# Reading the EngB interface, one mutant at a time

The target is the probable GTP-binding protein EngB from Alphaproteobacteria.

Target sequence: MGAVSLQQLPEPDRTEIAFAGRSNVGKSSLINALTRQNNLARASGEPGRTRELNFFNVDDTDLRIVDLPGYGYAKAPKDVVEKWTRLTRNFLRGRVNLKRVYLLIDSRHGLKTVDEKIMDVFDEAAVSYQIVLTKTDKIKPPAVKRITEETLQAIMKRPAAFPRVVATTSAKGDGIDVLRAEIAALLPEF

Starting binder, a minibinder: MVTLEELKEKYGERFEEVVEGLRAYLNVDFSDEKIEALAKFFERVKGKRPSLKELIEFYKEIRRA

Here is the predicted structure of the unmutated complex.
């Protein structure tokens, strides 16, 4: 915990999914594309000066979205990644209502070493996660197929990785309905 | 009795989007009851892209069928 500041966590009264990714991977656009018909409300409105967790209740559903702070950029210092890792581990500890983390990866770059270190955190915590490739409209269809297959192969032996990679564009809606269906399937029947 | 083929012809892209989720994630074998539930769902959303709430409610329904 050391130098990490945590917001008060909401009660574990809803199914939670979380979104993670490097800064500028398109996380906000994806969240908006998944939920824009539901008019999300922020639990805390002010732009933070720190890397904090943000929680959004999804309308009249039992779903809450956790927006994890963006991690790293191409040359992120090691201490930034370490602080993110500690925050994430602390959040994951005892968060029994968290069903999956969606790890967003820019399809133009694929998995980087920093992403693999973050996946190690999820694997260690035994928290289910699924790779979502973003910005697939920025590369040609054969390249989308190739990076999807490469990403699937890279995660195949990871114990907490869900064995399906979803390719998405926020602007065209490709992959959004598949991802919505997968999220809907995570919710308890009662 | 409505068939999957008839639903596919009637709803096109919307059919494919919803059914892909059912096949890929829920591993659903389409019994007559599940096909009827799917038909009712498409009528309920009038062929439009369903909201996340509507999908959540439908997937709970189809699991029970």
């Amino acid at each position: 915990m050391g130098a990490v500041s945590l917001q008060q966590l909401p009660e574990p009264d809803r199914t939670e999914i979380a979104f993670a990714g490097r800064s500028n991977v398109g996380k906000s656009s994806l969240i908006n594309a998944l939920t824009r018909q539901n008019n999300l409300a922020r639990a805390s409105g002010e732009p933070g000066r720190t890397r904090e967790l943000n929680f959004f209740n999804v309308d009249d559903t039992d779903l809450r979205i956790v927006d994890l702070p963006g991690y790293g950029y191409a040359k992120a210092p090691k201490d930034v990644v370490e602080k993110w890792t500690r925050l994430t581990r602390n959040f994951l500890r005892g968060r029994v209502n968290l069903k999956r983390v969606y790890l967003l990866i820019d399809s133009r770059h694929g998995l980087k070493t920093v992403d693999e270190k973050i996946m190690d955190v999820f694997d260690e915590a035994a928290v289910s996660y699924q790779i979502v490739l973003t910005k697939t409209d920025k590369i040609k269809p054969p390249a989308v197929k190739r990076i999807t297959e490469e990403t699937l192969q890279a995660i195949m032996k990871r114990p907490a990785a869900f064995p399906r990679v979803v390719a998405t564009t926020s602007a065209k809606g490709d992959g959004i309905d598949v991802l919505r269906a997968e999220i809907a399937a995570l919710l308890p029947e009662f | 009795m409505v068939t999957l083929e008839e639903l596919k012809e009637k709803y096109g892209e919307r059919f494919e989007e919803v059914v892909e989720g059912l096949r890929a994630y829920l591993n659903v074998d389409f019994s007559d009851e599940k096909i009827e539930a799917l038909a009712k769902f498409f009528e309920r959303v009038k062929g439009k892209r369903p909201s996340l709430k509507e999908l959540i409610e439908f997937y709970k329904e189809i699991r029970r069928a």

Every structure and every binding outcome here is computed by a prediction model; none has been measured in an assay.

## Helix 2 and the loop before helix 4

The first mutant carries R14L and P50I. In the binder's helix 2, R14 forms a salt bridge with the target's D177. In the loop before helix 4, P50 makes a backbone hydrogen bond to the target's R180. What is the expected binding outcome relative to the working design?

Prediction: likely comparable, so the working design stays as it is. L14 still packs against D177 but gives up the charge pairing, while I50 keeps the backbone hydrogen bond. Perhaps the binder's R49, which also pairs with D177, covers for the lost charge.

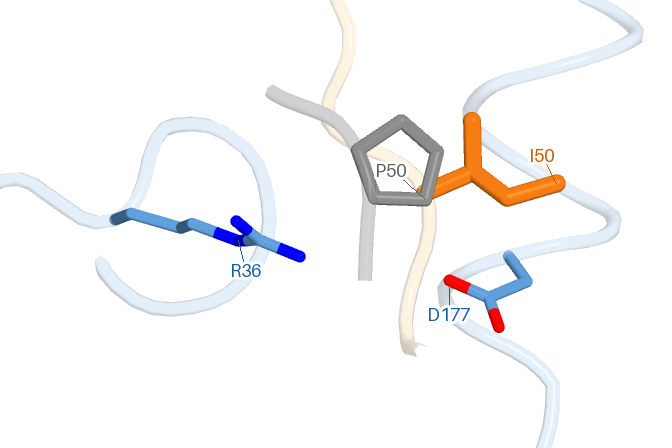
Close-up of P50I with the target's R36 and D177; the old side chain is gray, the new one orange and the target's residues blue. Here and below, any dashes link polar atoms that lie close in one sampled model; the text counts only contacts that most of the models share.

Next come A24Y and L52E. A24, in helix 2, just grazes the target's R164; L52, in helix 4, packs against the target's R180. Is this mutant worth synthesizing if the goal is tighter binding?

Prediction: no, it probably binds worse, and the working design is kept. The model settles on no reliable placement, so there are no new contacts to read. Trading an oily side chain for a charged one at 52 may cost packing, but the two replacements are not separated here.

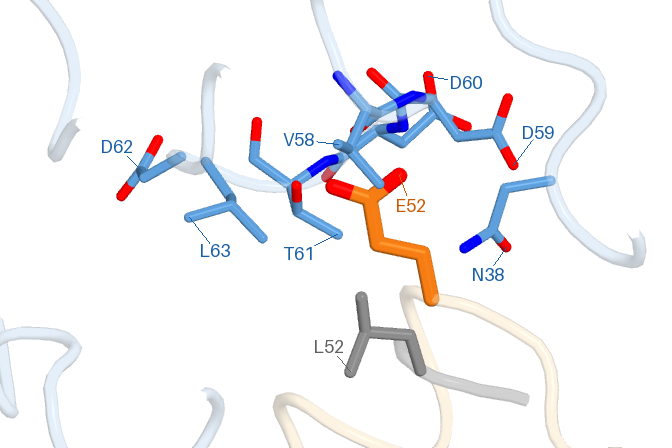
Close-up of L52E, laid onto the earlier design's pose, with the target's N38, V58, D59, D60, T61, D62 and L63.

A24Y returns, now with G47D. G47 sits in a loop and has no steady contact with the target. Does this pair make the association less stable?

Prediction: no, the association becomes more stable, and both replacements enter the working design. Y24 now packs against the target's R164, while D47 still touches nothing steadily. The binder also shifts, and the side chain of E17 gains a hydrogen bond to the backbone of the target's G175. Tyrosine's larger surface beside R164 is a plausible contributor, though G47D is untested alone.

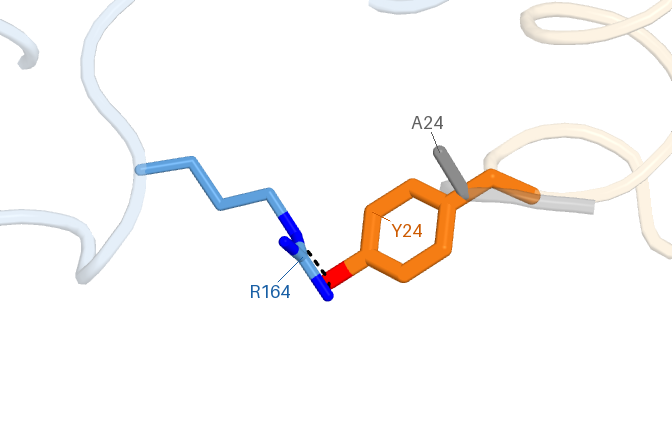
Close-up of A24Y with the target's R164.

## The middle of helix 2 and the start of helix 4

Consider E20V with Y24Q. In the working design, E20 packs against the target's V178 and Y24 against its R164. What outcome should we expect relative to the working design?

Prediction: likely comparable; neither replacement is carried forward. V20 has no steady contact and Q24 only skims R164. E17 loses its hydrogen bonds to the backbone of G175 and D177, but Y25 gains packing on A185, R49 on D177 and L52 on L63. These gains may roughly offset the losses.

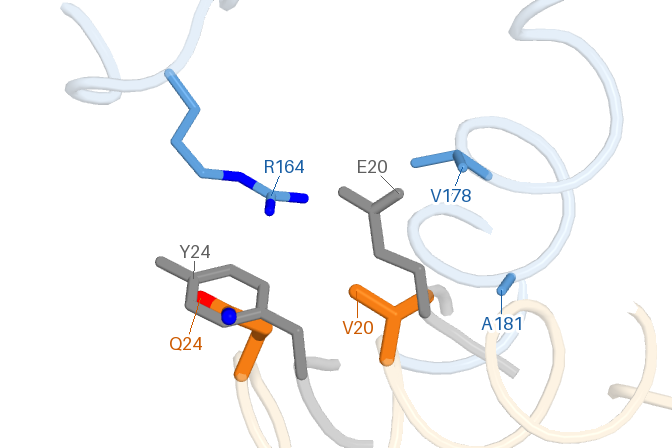
Close-up of E20V and Y24Q with the target's R164, V178 and A181.

Now L26A and L52F. L26 packs against the target's A185 and F190, and L52 against its T35 and R180. Would this mutant be worth making for tighter binding?

Prediction: no, it probably binds worse, so the working design stands. No trustworthy pose emerges. Both replacements change the size of a packing side chain, one smaller and one bulkier, which may spoil the fit; which matters more is unknown.

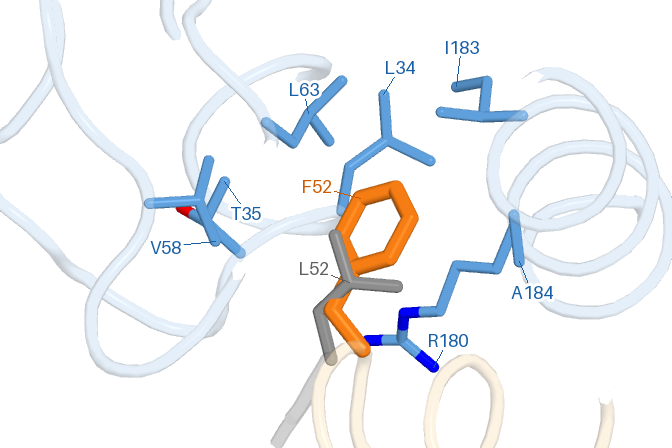
Close-up of L52F with the target's L34, T35, V58, L63, R180, I183 and A184.

Next, Y25W and K53A. Y25 packs against the target's F162, R164, A181 and E182. K53, early in helix 4, packs against its D60. Is the association less stable with this pair?

Prediction: no, it becomes more stable, and both replacements join the working design. W25 keeps all four of those contacts and adds a hydrogen bond to E182, while A53 merely brushes D59 and T61. Tryptophan's larger aromatic surface may help, but the pair shares the credit.

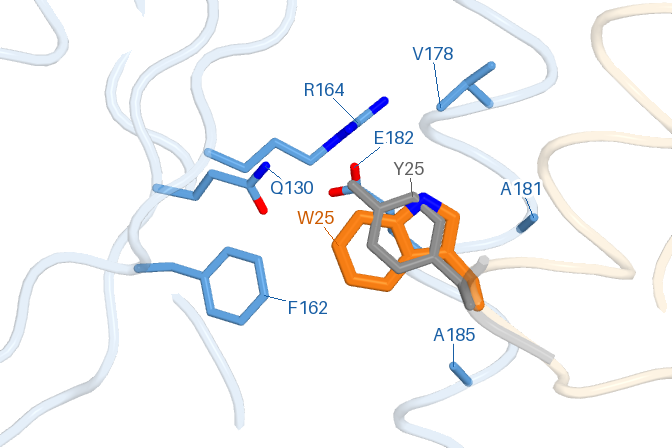
Close-up of Y25W with the target's Q130, F162, R164, V178, A181, E182 and A185.

## Further along helix 4

I56N is a single replacement. I56 packs against the target's T61 and L187. How should this mutant compare with the working design?

Prediction: likely impaired, so I56 stays. N56 gains a side-chain hydrogen bond to the backbone of A184 and still packs on L187, but T61 is lost. Elsewhere, E17 loses its bond to the backbone of I176, and W25 its bond to E182. A polar side chain probably suits this oily contact less well.

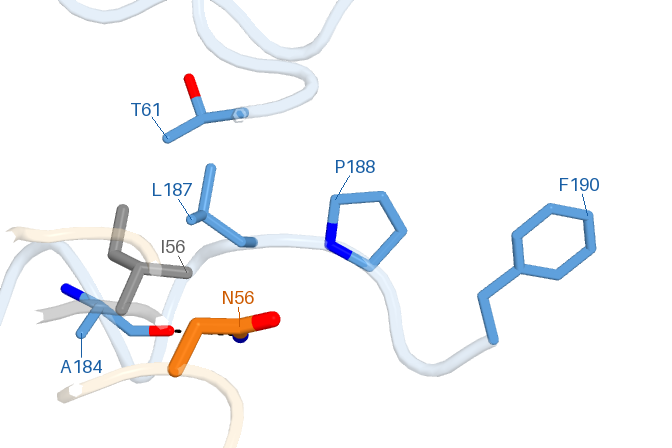
Close-up of I56N with the target's T61, A184, L187, P188 and F190.

E13I and Y59W come together. E13, in helix 2, has no steady target contact; Y59 packs against the target's A181, A184 and F190. Should this mutant be synthesized in search of tighter binding?

Prediction: no, it probably binds worse, and neither replacement is kept. I13 still touches nothing steadily. W59 keeps its old partners and adds R180, while W25 loses its hydrogen bond to E182. The contacts do not clearly explain the drop.

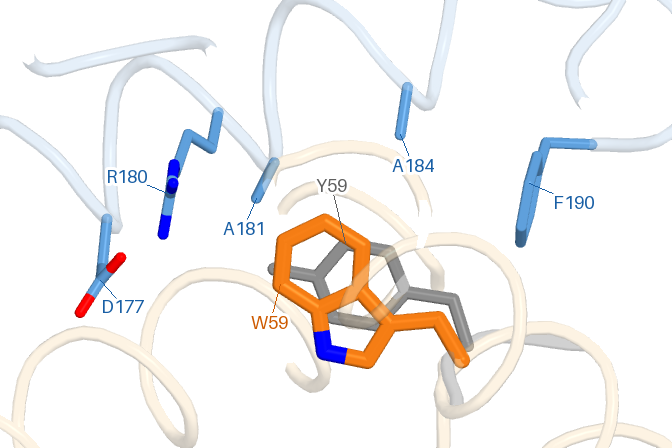
Close-up of Y59W with the target's D177, R180, A181, A184 and F190.

## Helix 2 beside the target's D174 to V178

E17N changes one busy residue. E17 lies near two like charges, the target's D174 and D177, yet its side chain hydrogen-bonds to the backbone of G175, I176 and D177, and it packs on G175 and V178. Does the replacement destabilize the association?

Prediction: yes, it becomes far less stable; E17 remains. No dependable pose is found. Asparagine is shorter and uncharged, so it probably cannot replace that set of hydrogen bonds.

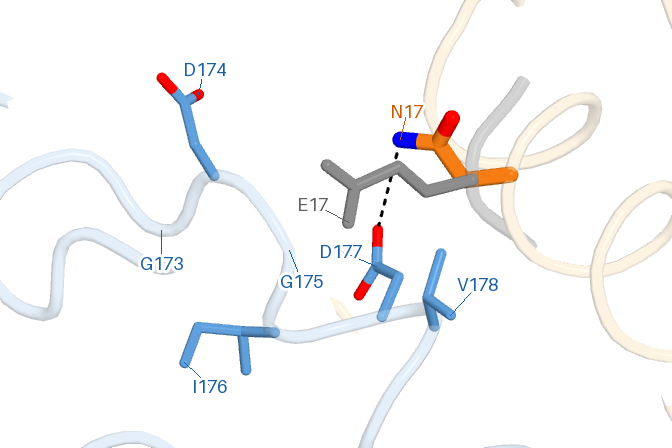
Close-up of E17N with the target's G173, D174, G175, I176, D177 and V178.

The same position changes again in E17Q, alongside E20G. E17 has the contacts just described, and E20 now forms a salt bridge with the target's R164. What is the expected outcome against the working design?

Prediction: likely impaired, so both glutamates stay. Q17 retains only packing on D177, and G20 has no steady contact. The pose shifts: R49 gains D177, and L52 gains L63 and I183, but V18 loses D177 and W25 loses A181 and its bond to E182. The lost polar contacts are a likely cause, shared between the two positions.

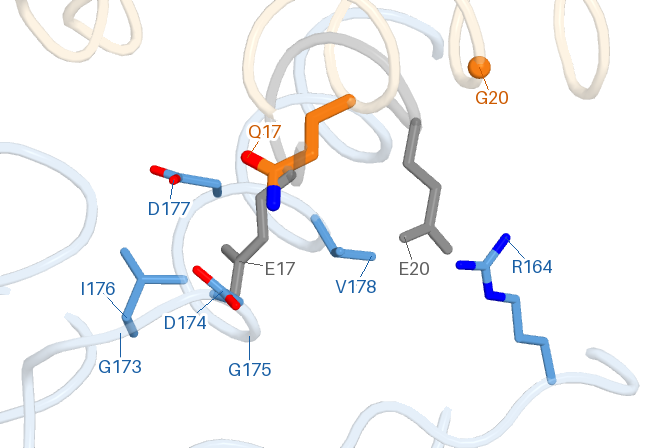
Close-up of E17Q and E20G with the target's R164, G173, D174, G175, I176, D177 and V178.

G21T adds a side chain where G21 only skims the target's A181. Is it worth synthesizing for tighter binding?

Prediction: no, it probably binds far worse, and G21 is retained. With no reliable pose, the contacts cannot say why; crowding from the added bulk is one possibility.

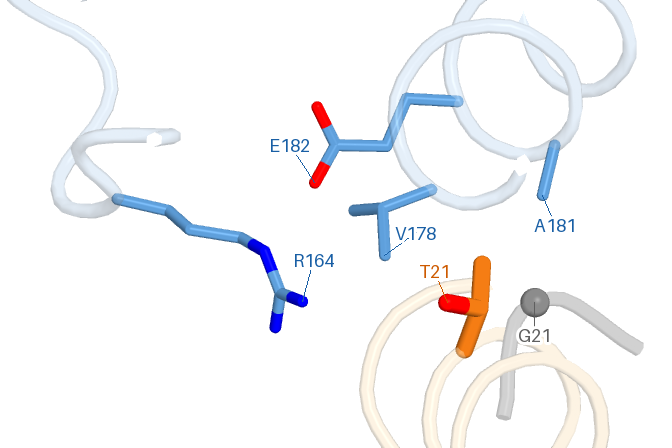
Close-up of G21T with the target's R164, V178, A181 and E182.

G21W is then paired with R49H. G21 still only skims A181, while R49 packs on the target's R36 and G173 and forms a salt bridge with its D177. Is the association less stable in this mutant?

Prediction: yes, far less stable; the working design is unchanged. Again no convincing pose appears. Tryptophan's bulk and histidine's weaker positive charge could each hurt, and this mutant cannot separate them.

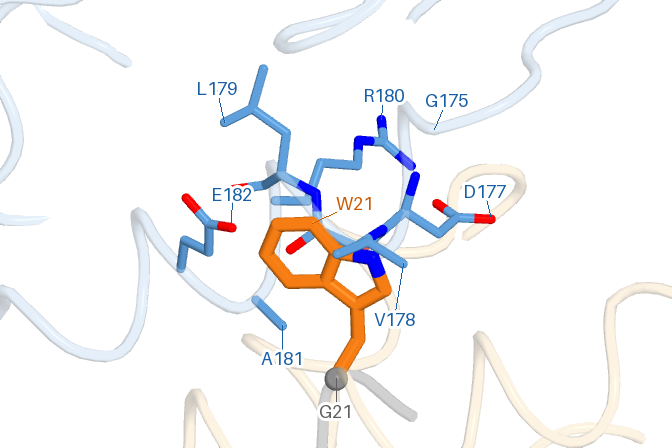
Close-up of G21W, laid onto the earlier design's pose, with the target's G175, D177, V178, L179, R180, A181 and E182.

E13K revisits a residue without a steady target contact, reversing its charge. What outcome is expected relative to the working design?

Prediction: likely improved, by a large margin, and K13 is carried forward. It packs on the target's D174 and forms a salt bridge with it, even as W25 loses its bond to E182. Attraction between opposite charges is the likely reason.

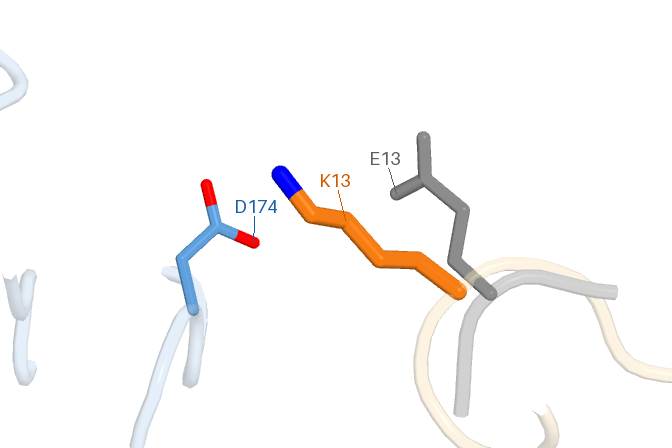
Close-up of E13K with the target's D174.

## From the loop into helix 4

S51G and L52V are neighbors. S51 packs on the target's R36. L52 shares a backbone-to-backbone hydrogen bond with T35 and packs on T35, V58 and R180. Would this pair merit synthesis for tighter binding?

Prediction: no, it probably binds far worse, so both residues stay. G51 only grazes L34 and R180. V52 shifts its backbone bond to L34 and packs on R180 alone, while R49 now sits near the like-charged R180. Valine's smaller side chain may cover too little, though S51G is also involved.

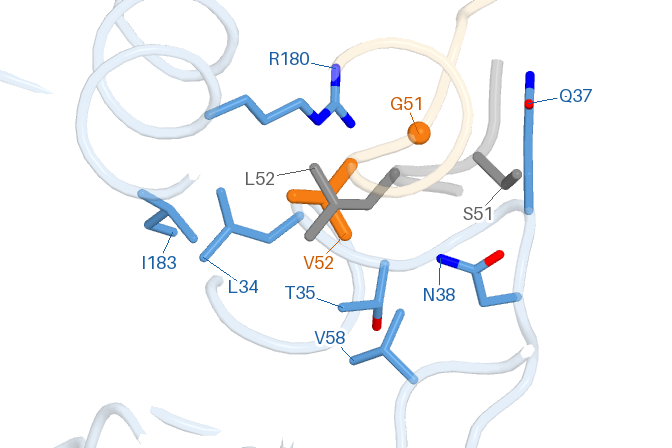
Close-up of L52V and S51G with the target's L34, T35, Q37, N38, V58, R180 and I183.

L55F stands alone. L55 packs against the target's R180. Does enlarging it weaken the association?

Prediction: yes, it becomes far less stable, and L55 stays. F55 still packs on R180, and L52 gains L34. But E17 loses its bond to the backbone of I176 and its packing on D177, and R49 loses packing on R180. The bulkier ring may disturb its neighbors.

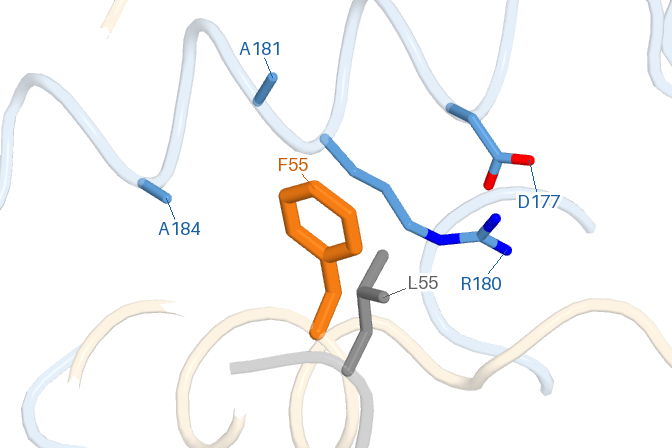
Close-up of L55F with the target's D177, R180, A181 and A184.

L55F now appears with G21T. L55 packs on R180, and G21 skims A181. How should this mutant compare with the working design?

Prediction: likely comparable; neither replacement is adopted. T21 packs on and hydrogen-bonds to R164, and F55 reaches both R180 and A181. R14 gains a salt bridge with D177, W25 gains P163 and L26 gains A181, while E17 loses its contacts with G175. T21's new contacts may compensate for F55, a reminder that replacements can depend on one another.

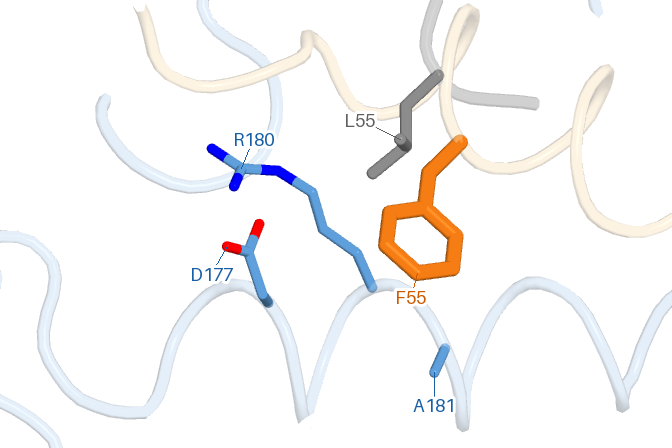
Close-up of L55F with the target's D177, R180 and A181.

A53K and A65V complete another pair. A53 grazes the target's D59, D60 and T61; A65, in a loop, has no steady contact. Is this mutant worth synthesizing for tighter binding?

Prediction: no, it probably binds far worse, and both alanines remain. K53 packs on D60 and T61, and R49 gains contacts with R36, G173 and D177. E17 loses I176, V18 loses D177 and W25 loses A181. V65 still touches nothing steadily. The contacts do not account for so large a drop.

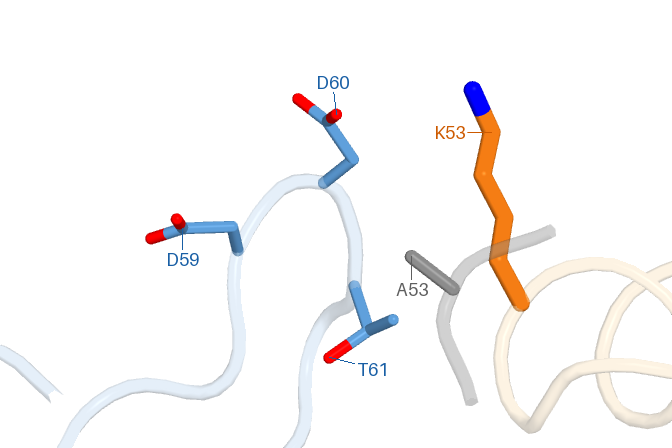
Close-up of A53K with the target's D59, D60 and T61.

The best design overall is therefore the start plus A24Y, G47D, Y25W, K53A and E13K, predicted to bind far better than the start.

Final binder: MVTLEELKEKYGKRFEEVVEGLRYWLNVDFSDEKIEALAKFFERVKDKRPSLAELIEFYKEIRRA

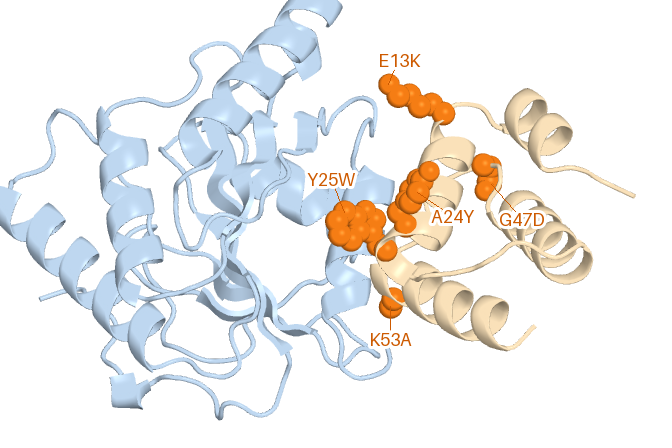
The whole final complex, with the target pale blue, the binder pale orange and the side chains that differ from the start shown as orange spheres.

## What this target wants from a binder

In helix 2, the predictions favor a positive side chain at 13, facing the target's D174; this is the clearest single gain. They favor glutamate at 17, whose side chain hydrogen-bonds to the target's backbone despite the nearby aspartates. Asparagine fails there alone, and glutamine fares worse alongside E20G. Aromatic residues look useful at 24 and 25, though both arrived in pairs, and Y24Q with E20V costs nothing overall. Glycine at 21 is the safer choice, but threonine is tolerated beside L55F.

In the loop, R49 pairs with the target's D177, and its replacement by histidine was tested only alongside G21W.

In helix 4, the predictions favor keeping leucine at 52 and 55 and an oily side chain at 56. Every mutant changing L52 does worse, always with a partner edit. Y59 is best left alone on present evidence, and alanine at 53 is preferred to lysine only tentatively. Above all, avoid polar replacements in oily contacts, and do not assume that a larger side chain or an extra contact means a better binder.